# Side-chain variants of an antibody Fv against a Burkholderiaceae thioesterase domain-containing protein

Target sequence: MAEFPVPSPFIEHLGIRFVRAEHGESELALELAPSHLNTWQVMHGGLTMTLLDVALSLAGRSASPEASGLVTVEMKTTFMQPGHGTVRAFGRVLHRSTTMVYCEGEVRDAEDRLVAKAMGTFKYLRRLAVGREIHRQPGQPSD

Starting Fv: VH: QITLKESGPTLVKPTQTLTLTCTFSGFSLSTVGSYVSWIRQPPGKALEWLALIRWSDGTYNNPSLKSRLTVTKDTSKNQVVLTMTNMDPVDTATYYCARRGAFGALAYWGQGTLVTVSS VL: DIQMTQSPSSLSTSVGDRVTITCRASQGVKKELAWYQQKPGKAPKLLIYEGTKLKSGVASRFSGSGSGTDFTFTISSLQPEDVATYFCQQVYKPPYTFGQGTKLEIK

Backbone model:
């Protein structure tokens, strides 16, 4: 698999695999381990939301190569079927401006069953924040 | 229930342009993650992957066929169209359209249509 | 382009025998490999995805193994209905190339 464009220990710890992110699209894969399951032995809803947040974020990031990153403003997730075995998540850009991007995505299992869908709003950052604010190269570019 | 069906001419003369339509149901190309591929198989020979078109309008044509291929879609009609220029007898094959399943493999295939290229 | 080399090109064996078909990619494809069964006059049918995962509804005598460049497809006990041509396909990076196929026959 291709590597994530930006490393994330949390995402790596969860075992989420990067497949692709380009031209406002993204795809991720995850093989569910016992630590990924809820008390009913199906994919944990929080993990499903994390997977979708990453998928939508990567799709939005892939649509703007000049942005240094983006942050989630809001995301709505609808859970439709339990997740089992292995899953893939897909993200796509619906609309973007210079500062905002709106994405949708879904999680499907190996039988193409729809596990969950999400829609989200993300904000592009001109520089990364550090600590309370994301910050990587302050003062570049101007603004 | 996902289905795909290829339609178009079954006989084409050399140098003519082939146009094939894949009509599908049970999914929409506007569904996130969907894409349709075209594949061909000369009689008794191996499968050859030709092209894809994604839900996001992204396309990829097999470089071995260079500019001979064009893939377009009409999402409102649930159709994908393959156009292949300058047909030659070596292009005689069964042509398939197929949709990827969630894990990248082609889980759903049309029945195929034999296209014969001869004078 | 990633070339897929499939071996053997044909195989004739007996009902109940174990069948092994190999597929080698010219570049690493991670787990992005599929196996298909094709009977004469029919479209291919997906059997195995991600190199090792069995498609729902496919008999448990079929299995796949491997990752990266070397993949193996196995029928644990050949049945008469398994007479077909088998193809591997990498789905890692376009063009999504197929192996040349293996014709399987029963003696």
């Amino acid at each position: 698999m291709a590597e994530f464009p930006v490393p994330s220990p949390f995402i790596e710890h969860l075992g989420i695999r990067f497949v692709r992110a380009e031209h406002g699209e993204s795809e991720l894969a995850l093989e569910l381990a016992p630590s990924h399951l809820n008390t009913w032995q199906v994919m944990h809803g929080g993990l499903t939301m994390t997977l979708l947040d990453v998928a939508l974020s990567l799709a939005g990031r892939s649509a703007s190569p000049e942005a240094s990153g983006l942050v989630t403003v809001e995301m709505k997730t609808t859970f439709m079927q339990p997740g089992h075995g292995t899953v893939r998540a897909f993200g796509r850009v619906l609309h973007r401006s210079t500062t905002m991007v709106y994405c949708e995505g879904e999680v499907r299992d190996a039988e193409d069953r729809l596990v969950a869908k999400a829609m989200g709003t993300f904000k592009y950052l001109r520089r990364l924040a550090v600590g309370r604010e994301i910050h990587r190269q302050p003062g570049q570019p101007s603004d | 229930q996902i289905t795909l069906k290829e339609s178009g001419p079954t006989l084409v003369k050399p140098t003519q342009t082939l146009t094939l339509t894949c009509t599908f149901s049970g999914f929409s190309l506007s569904t996130v993650g969907s894409y349709v591929s075209w594949i061909r198989q000369p009689p008794g020979k191996a499968l050859e992957w030709l092209a894809l078109i994604r839900w996001s309008d992204g396309t990829y044509n097999n470089p071995s066929l260079k500019s001979r291929l064009t893939v377009t879609k009409d999402t409102s009609k649930n159709q994908v169209v393959l156009t292949m220029t300058n047909m030659d007898p070596v292009d005689t094959a069964t042509y398939y359209c197929a949709r990827r399943g969630a894990f990248g493999a082609l889980a759903y295939w049309g029945q195929g249509t034999l296209v014969t290229v001869s004078s | 382009d990633i070339q897929m080399t499939q071996s053997p090109s044909s195989l004739s064996t007996s009902v109940g025998d174990r069948v092994t078909i190999t597929c080698r990619a010219s570049q690493g494809v991670k787990k992005e490999l599929a196996w298909y069964q094709q009977k004469p006059g029919k479209a291919p049918k997906l059997l195995i995805y991600e190199g090792t995962k069995l498609k729902s509804g496919v008999a448990s005598r079929f299995s796949g193994s491997g990752s990266g460049t070397d993949f193996t497809f196995t029928i644990s006990s050949l049945q008469p209905e398994d007479v077909a041509t088998y193809f591997c396909q990498q789905v890692y990076k376009p063009p999504y190339t197929f192996g040349q196929g293996t014709k399987l026959e029963i003696k």

The target was a thioesterase domain-containing protein from Burkholderiaceae, possibly a single domain of it. All structures and binding outcomes here were predicted by computation, and none was measured. Numbering runs sequentially along each chain, without an antibody scheme. Binder residues carry the prefix VH or VL, and unprefixed residues belong to the target.

The site was a highly charged face of β-strands, where R17, R20, R88 and R92 mingled with E25, E27 and E106 and the aromatic F90. A loop bearing A110, E111 and D112 bordered it. In the starting model, VH V32 rested on F90, R92 and E106, CDR-H2 met E25, CDR-H3 spanned from E27 to D112, and VL glutamates paired with R17 and R88. Each round mutated the working design, the best variant so far, and was judged against it.

## Round 1: VH R54K and VH G58Y

These CDR-H2 mutations were predicted to strengthen binding. VH R54 had only grazed E22 and E25, whereas the lysine formed a salt bridge with E25. Neither glycine nor tyrosine at VH 58 held a steady target contact, and VH S30 gained a backbone hydrogen bond to R92. The new ion pair was a plausible explanation, although the mutations were not separated. Both entered the working design.

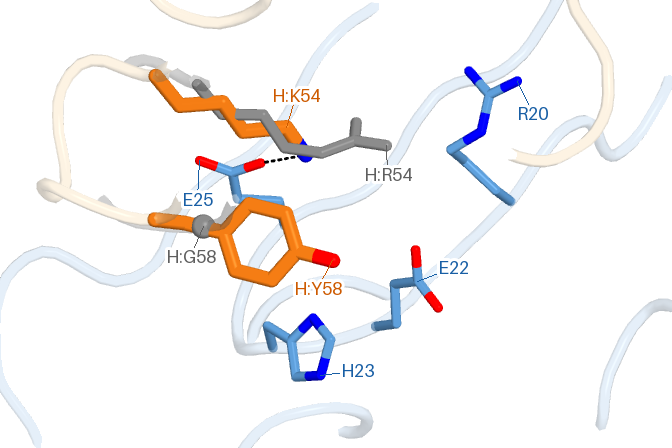
VH R54K and VH G58Y with R20, E22, H23 and E25, showing old side chains in gray, new ones in orange and target residues in blue. Only one of the repeated predictions is pictured each time, with dashes for its possible hydrogen bonds; some don't hold up in repeat predictions, and the text doesn't count them.

## Round 2: VH W55F and VL K30D

With VH W55F and VL K30D, the modelled interaction got stronger. In CDR-H2, the tryptophan had hydrogen-bonded to E25 and lain against R92, while phenylalanine merely brushed R92. In CDR-L1, the charge reversal exchanged a salt bridge to E3 for one to R17.

Elsewhere, VH R99 lost both its salt bridge to D112 and its closeness to the like-charged R108, and VH V32 lost a backbone hydrogen bond to R108. These mixed changes did not clearly explain the gain. Both mutations were kept.

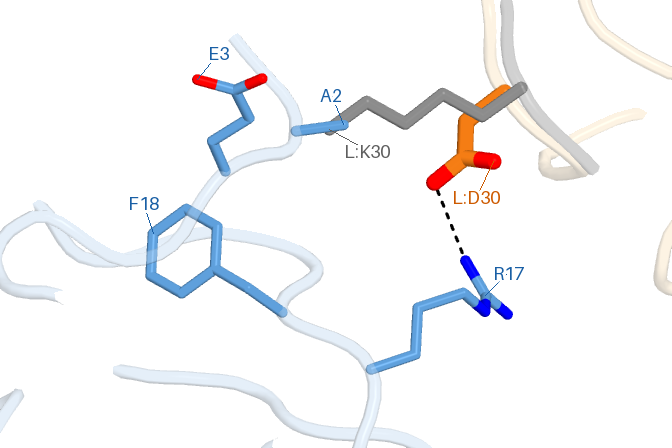
VL K30D with target residues A2, E3, R17 and F18.

## Round 3: VH V32L and VL E32V

The variant carrying VH V32L and VL E32V was predicted to bind far worse. In CDR-H1, valine had fitted against F90, G91, R92, G105 and E106. Leucine reached E104 and made a backbone hydrogen bond to R108, but left F90 and G91. In CDR-L1, replacing glutamate with valine removed salt bridges to R17 and R88 and supplied no lasting contact in return. Either a poorer fit or the lost charge pairing could have been responsible, and neither mutation was retained.

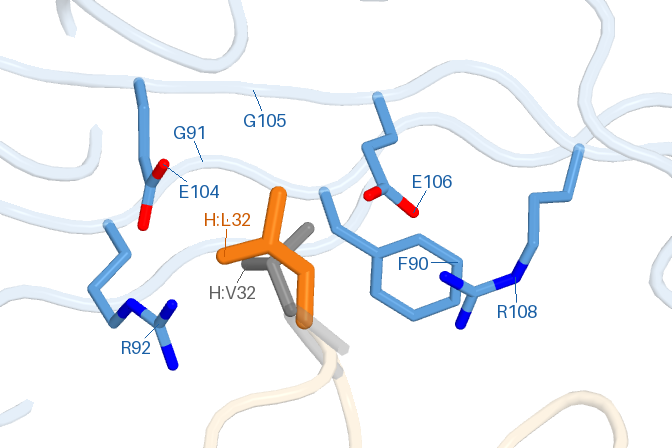
VH V32L with target residues F90, G91, R92, E104, E106 and R108.

## Round 4: VH V32K and VH R100K

The predicted effect of VH V32K with VH R100K was strongly negative. VH K32 formed a salt bridge with E104, but brought its charge near R92 and K117 and gave up contact with G91 and G105. In CDR-H3, VH R100 had paired with E27 and leaned on F90, whereas lysine scarcely reached either. Lysine keeps the charge but lacks arginine's reach and flat guanidinium group, which may have mattered here. The working design stayed unchanged.

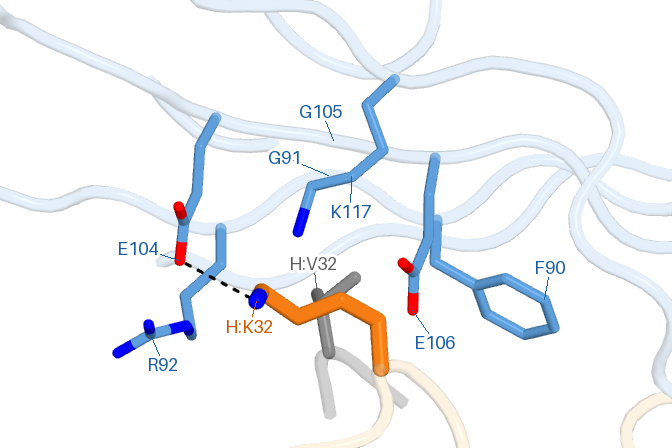
VH V32K with target residues F90, R92, E104, E106 and K117.

## Round 5: VH R100H

On its own, VH R100H was predicted to weaken binding greatly. Histidine, shorter and mostly neutral, made no stable target contact, so the E27 salt bridge and the packing against F90 disappeared. New backbone hydrogen bonds from VH V32 and VH G33 to R108 did not compensate. The arginine's contacts apparently outweighed any repulsion from nearby R20 and R88, and it stayed.

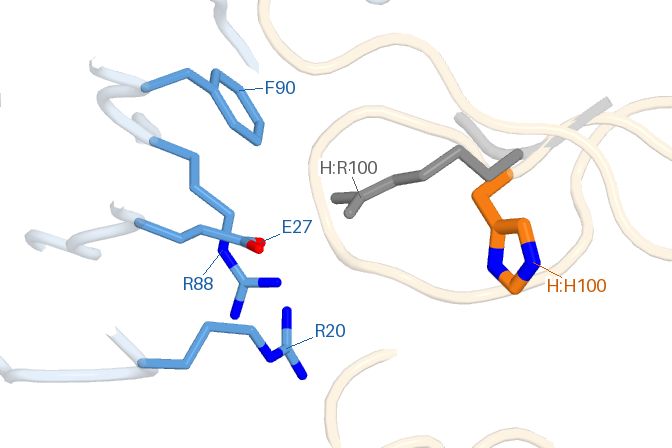
VH R100H with target residues R20, E27, R88 and F90.

## Round 6: VH F103I

VH F103I, in CDR-H3, had a positive predicted effect. Phenylalanine had spread across T86, V87, R88, D109 and A110. Isoleucine packed only against A110, but gained a backbone hydrogen bond to R88. VH A102 also settled onto F90, and VL K55 hydrogen-bonded to the A110 backbone. The smaller side chain may have let the loop seat better, even though it covered less of the target itself. The mutation was carried forward.

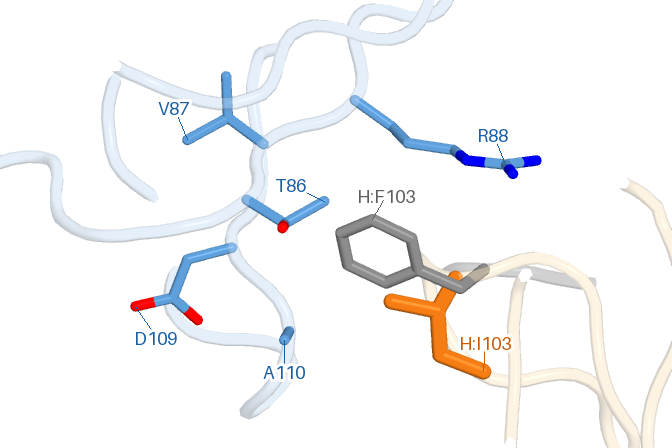
VH F103I with target residues T86, V87, R88, D109 and A110.

## Round 7: VH K54R and VL D30S

The modelled interaction got weaker with VH K54R and VL D30S. The restored arginine kept the salt bridge to E25 and added one to E22, but also approached the positively charged R20. Serine at VL 30 only skimmed R17, with which aspartate had paired. Further away, VH A102 left F90, and the hydrogen bonds from VL K55 to A110 and from VL Y92 to R20 were lost. Repulsion or these scattered losses may have outweighed the extra ion pair. Both mutations were dropped.

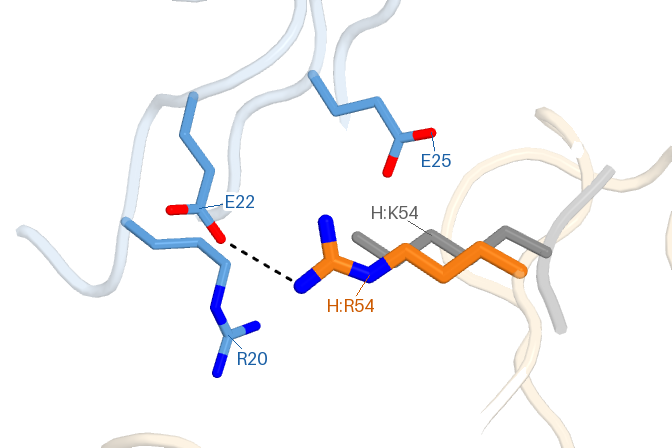
VH K54R with target residues R20, E22 and E25.

## Round 8: VH Y35E and VH I103T

Together, VH Y35E and VH I103T gave a design predicted to bind better. VH 35, in CDR-H1, had no steady contact before or after. Threonine, β-branched like isoleucine but smaller and polar, preserved the backbone hydrogen bond to R88 and the contact with A110.

VH A102 gained its own backbone hydrogen bond to R88 and VH F55 came against E25, while VH R100 lost its packing with F90. A closer approach of the CDR-H3 backbone was one possible cause, but an indirect effect of VH E35 could not be excluded. Both mutations joined the working design.

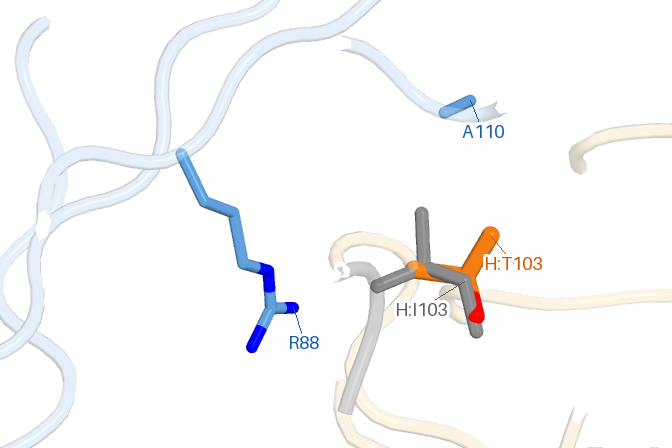
VH I103T with target residues R88 and A110.

## Round 9: VH V32W

VH V32W was predicted to weaken binding. Tryptophan lay against R92, E104 and E106 and made a backbone hydrogen bond to R108, but lost valine's contacts with F90, G91 and G105. VH F55 also left E25, although VH K54 gained a salt bridge to E22. This single mutation suggested that a compact side chain could nestle against the strand glycines where a bulky ring could not. Valine was retained.

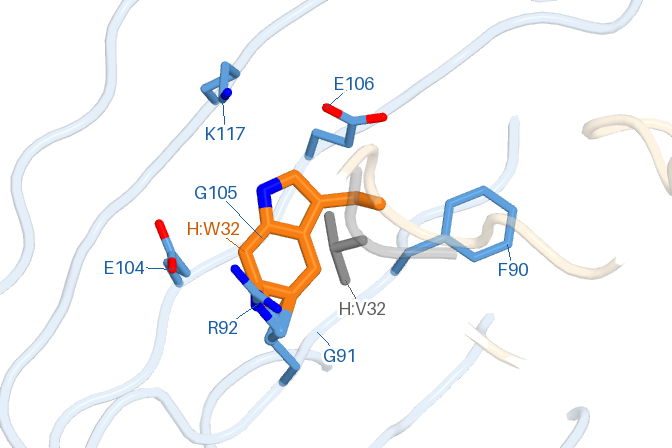
VH V32W with target residues F90, G91, R92, E104, G105 and E106.

## Round 10: VL K55F and VL Y92N

Predicted binding was about the same after VL K55F and VL Y92N. In CDR-L2, phenylalanine gave up lysine's salt bridge to E111 and hydrogen bond to the A110 backbone, while neighbouring VL S56 picked up a hydrogen bond to E111. In CDR-L3, asparagine lost tyrosine's contacts with A2 but kept the backbone hydrogen bond to R20. The lost contacts, all with target loops, may have been worth little or been offset. Neither mutation was adopted.

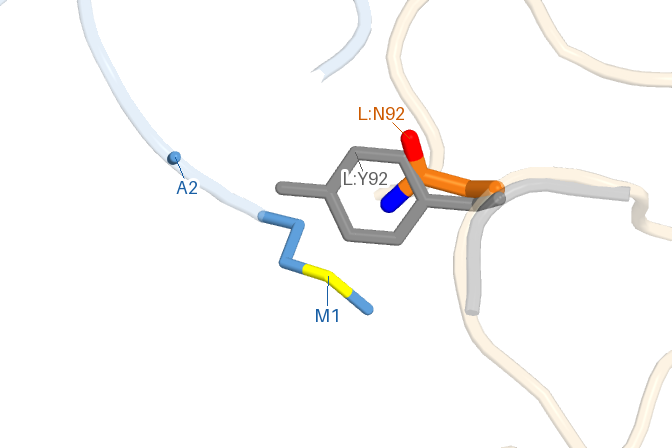
VL Y92N with target residues M1 and A2.

## Round 11: VH K54H and VH R100Q

VH K54H with VH R100Q had a large negative predicted effect. The lysine and arginine had formed salt bridges with E25 and E27, respectively. The variant could not be placed reliably on the target, so its contacts were unknown. Removing the positive partners of both glutamates was a reasonable explanation, but one based on chemistry alone. The working design was left as it was.

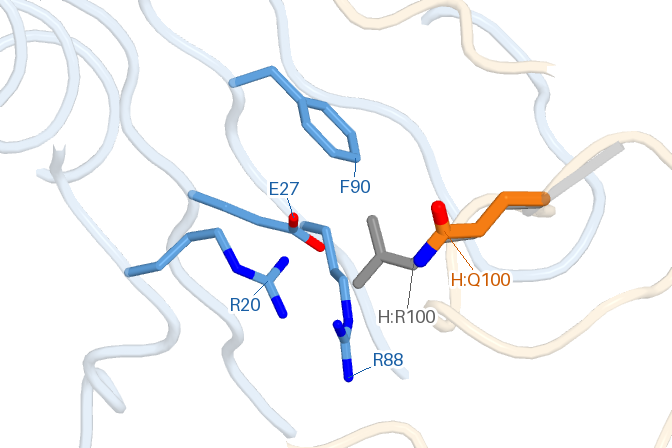
VH R100Q, with the variant laid onto the earlier design's pose, beside target residues R20, E27, R88 and F90.

## Round 12: VL D30A and VL Y49Q

With VL D30A and VL Y49Q, the Fv was predicted to bind worse. Alanine lost the salt bridge to R17. At framework position VL 49, glutamine replaced tyrosine's packing against A110 with a hydrogen bond to its backbone. VL gained polar contacts with E31, T86 and E111, but VH A102 lost its backbone hydrogen bond to R88 and its packing against F90 and R108. The gains in VL may therefore have come at the expense of CDR-H3. The pair was discarded.

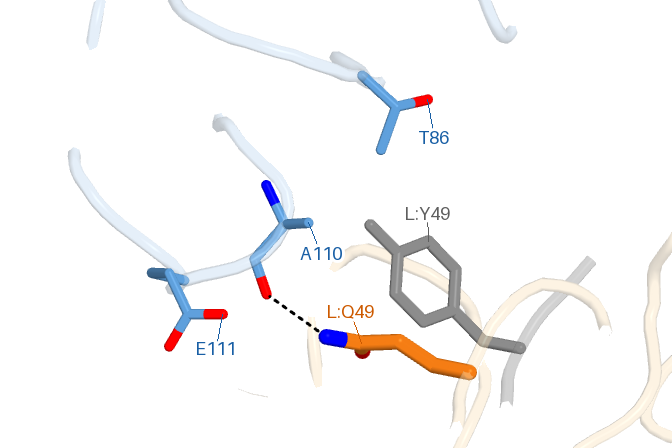
VL Y49Q with target residues T86, A110 and E111.

## Round 13: VH V32R and VL Y96W

Combining VH V32R and VL Y96W made the modelled interaction weaker. Much like lysine before it, arginine at VH 32 paired with E104 while approaching the like-charged R92, and it no longer touched F90, G91 or G105. In CDR-L3, tryptophan lay against R20 where tyrosine had hydrogen-bonded to it. Either exchange could have carried the cost, and neither was kept.

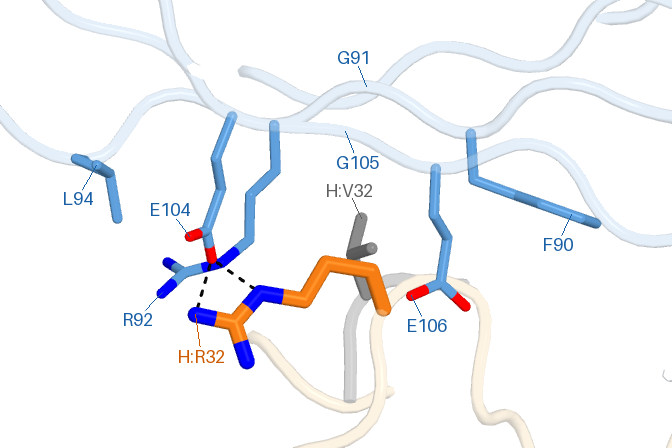
VH V32R with target residues F90, G91, R92, E104, G105 and E106.

## Round 14: VH G104I and VH Y108K

The CDR-H3 mutations VH G104I and VH Y108K were predicted to weaken binding sharply. Isoleucine packed against R88, which glycine had hardly touched. Lysine lost tyrosine's hydrogen bond and packing with D112 and, despite its complementary charge, found no steady partner. VH A102 also lost its contacts with F90 and D112, and VL K55 its salt bridge to E111. Replacing the flexible glycine may have distorted the loop, or removing the tyrosine may have loosened its hold on D112. Both mutations were rejected.

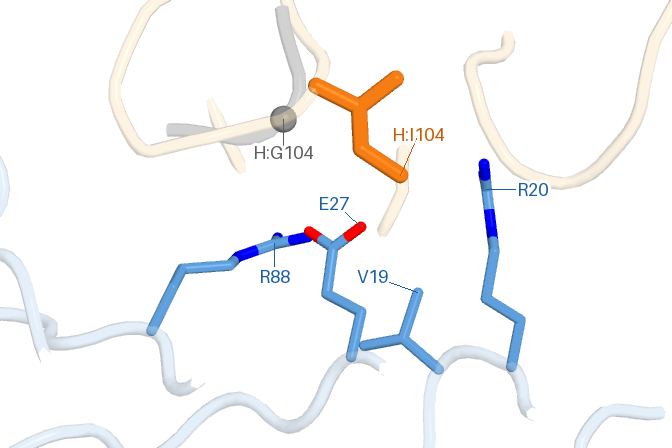
VH G104I with target residues V19, R20, E27 and R88.

## Round 15: VL D30G

VL D30G left predicted binding essentially unchanged. Glycine lost the salt bridge to R17 and only brushed M1. That ion pair thus appeared dispensable, perhaps because VL E32 and VL E50 also engaged R17. By inference, its loss alone was unlikely to explain rounds 7 and 12. The working design kept the aspartate.

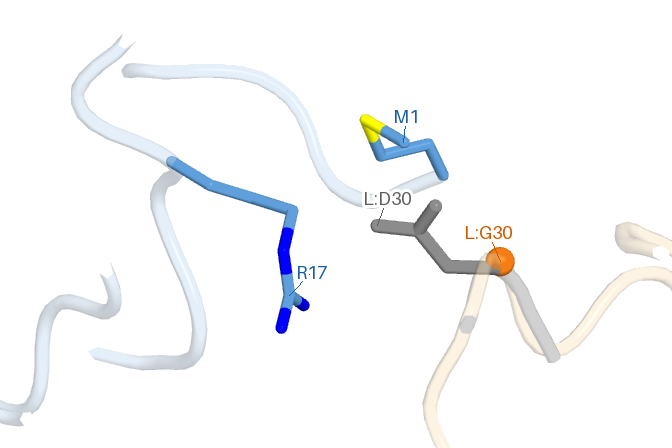
VL D30G with target residues M1 and R17.

## The final design

The best design overall was the one from round 8, which was predicted to bind far better than the start. It carried VH Y35E, VH R54K, VH W55F, VH G58Y, VH F103T and VL K30D, and its interface was modelled with confidence.

Final Fv: VH: QITLKESGPTLVKPTQTLTLTCTFSGFSLSTVGSEVSWIRQPPGKALEWLALIKFSDYTYNNPSLKSRLTVTKDTSKNQVVLTMTNMDPVDTATYYCARRGATGALAYWGQGTLVTVSS VL: DIQMTQSPSSLSTSVGDRVTITCRASQGVDKELAWYQQKPGKAPKLLIYEGTKLKSGVASRFSGSGSGTDFTFTISSLQPEDVATYFCQQVYKPPYTFGQGTKLEIK

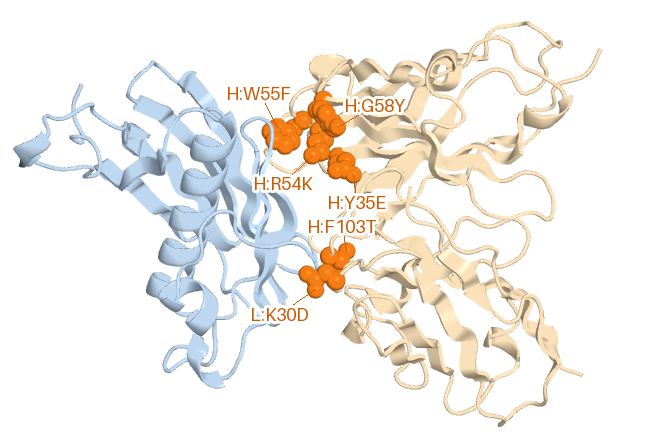
The whole final complex, with the target in pale blue, the binder in pale orange and side chains that differ from the start as orange spheres.

## What the target wanted from a binder

The predictions most clearly favored three features, each supported by a single mutation. At VH 100, they favored arginine paired with E27, and every variant with histidine, lysine or glutamine there fared far worse. At VH 32, they favored a compact valine against F90, G91, R92, G105 and E106. At VH 103, they favored a β-branched residue smaller than phenylalanine, accompanied by backbone hydrogen bonding to R88.

Paired mutations gave less certain support to lysine at VH 54 opposite E25, glutamate at VL 32 opposite R17 and R88, and glycine at VH 104. The same held for the tyrosines at VH 108, VL 49 and VL 96, which met D112, A110 and R20, respectively. VL 30, VL 55 and VL 92 tolerated some change.

The changes to avoid, as modelled, were larger or positively charged side chains at VH 32, replacement of VH R100, and mutations that drew VH A102 away from the strands. On this face of intermixed charges, the predictions favored close fit over an extra salt bridge that also brought like charges together.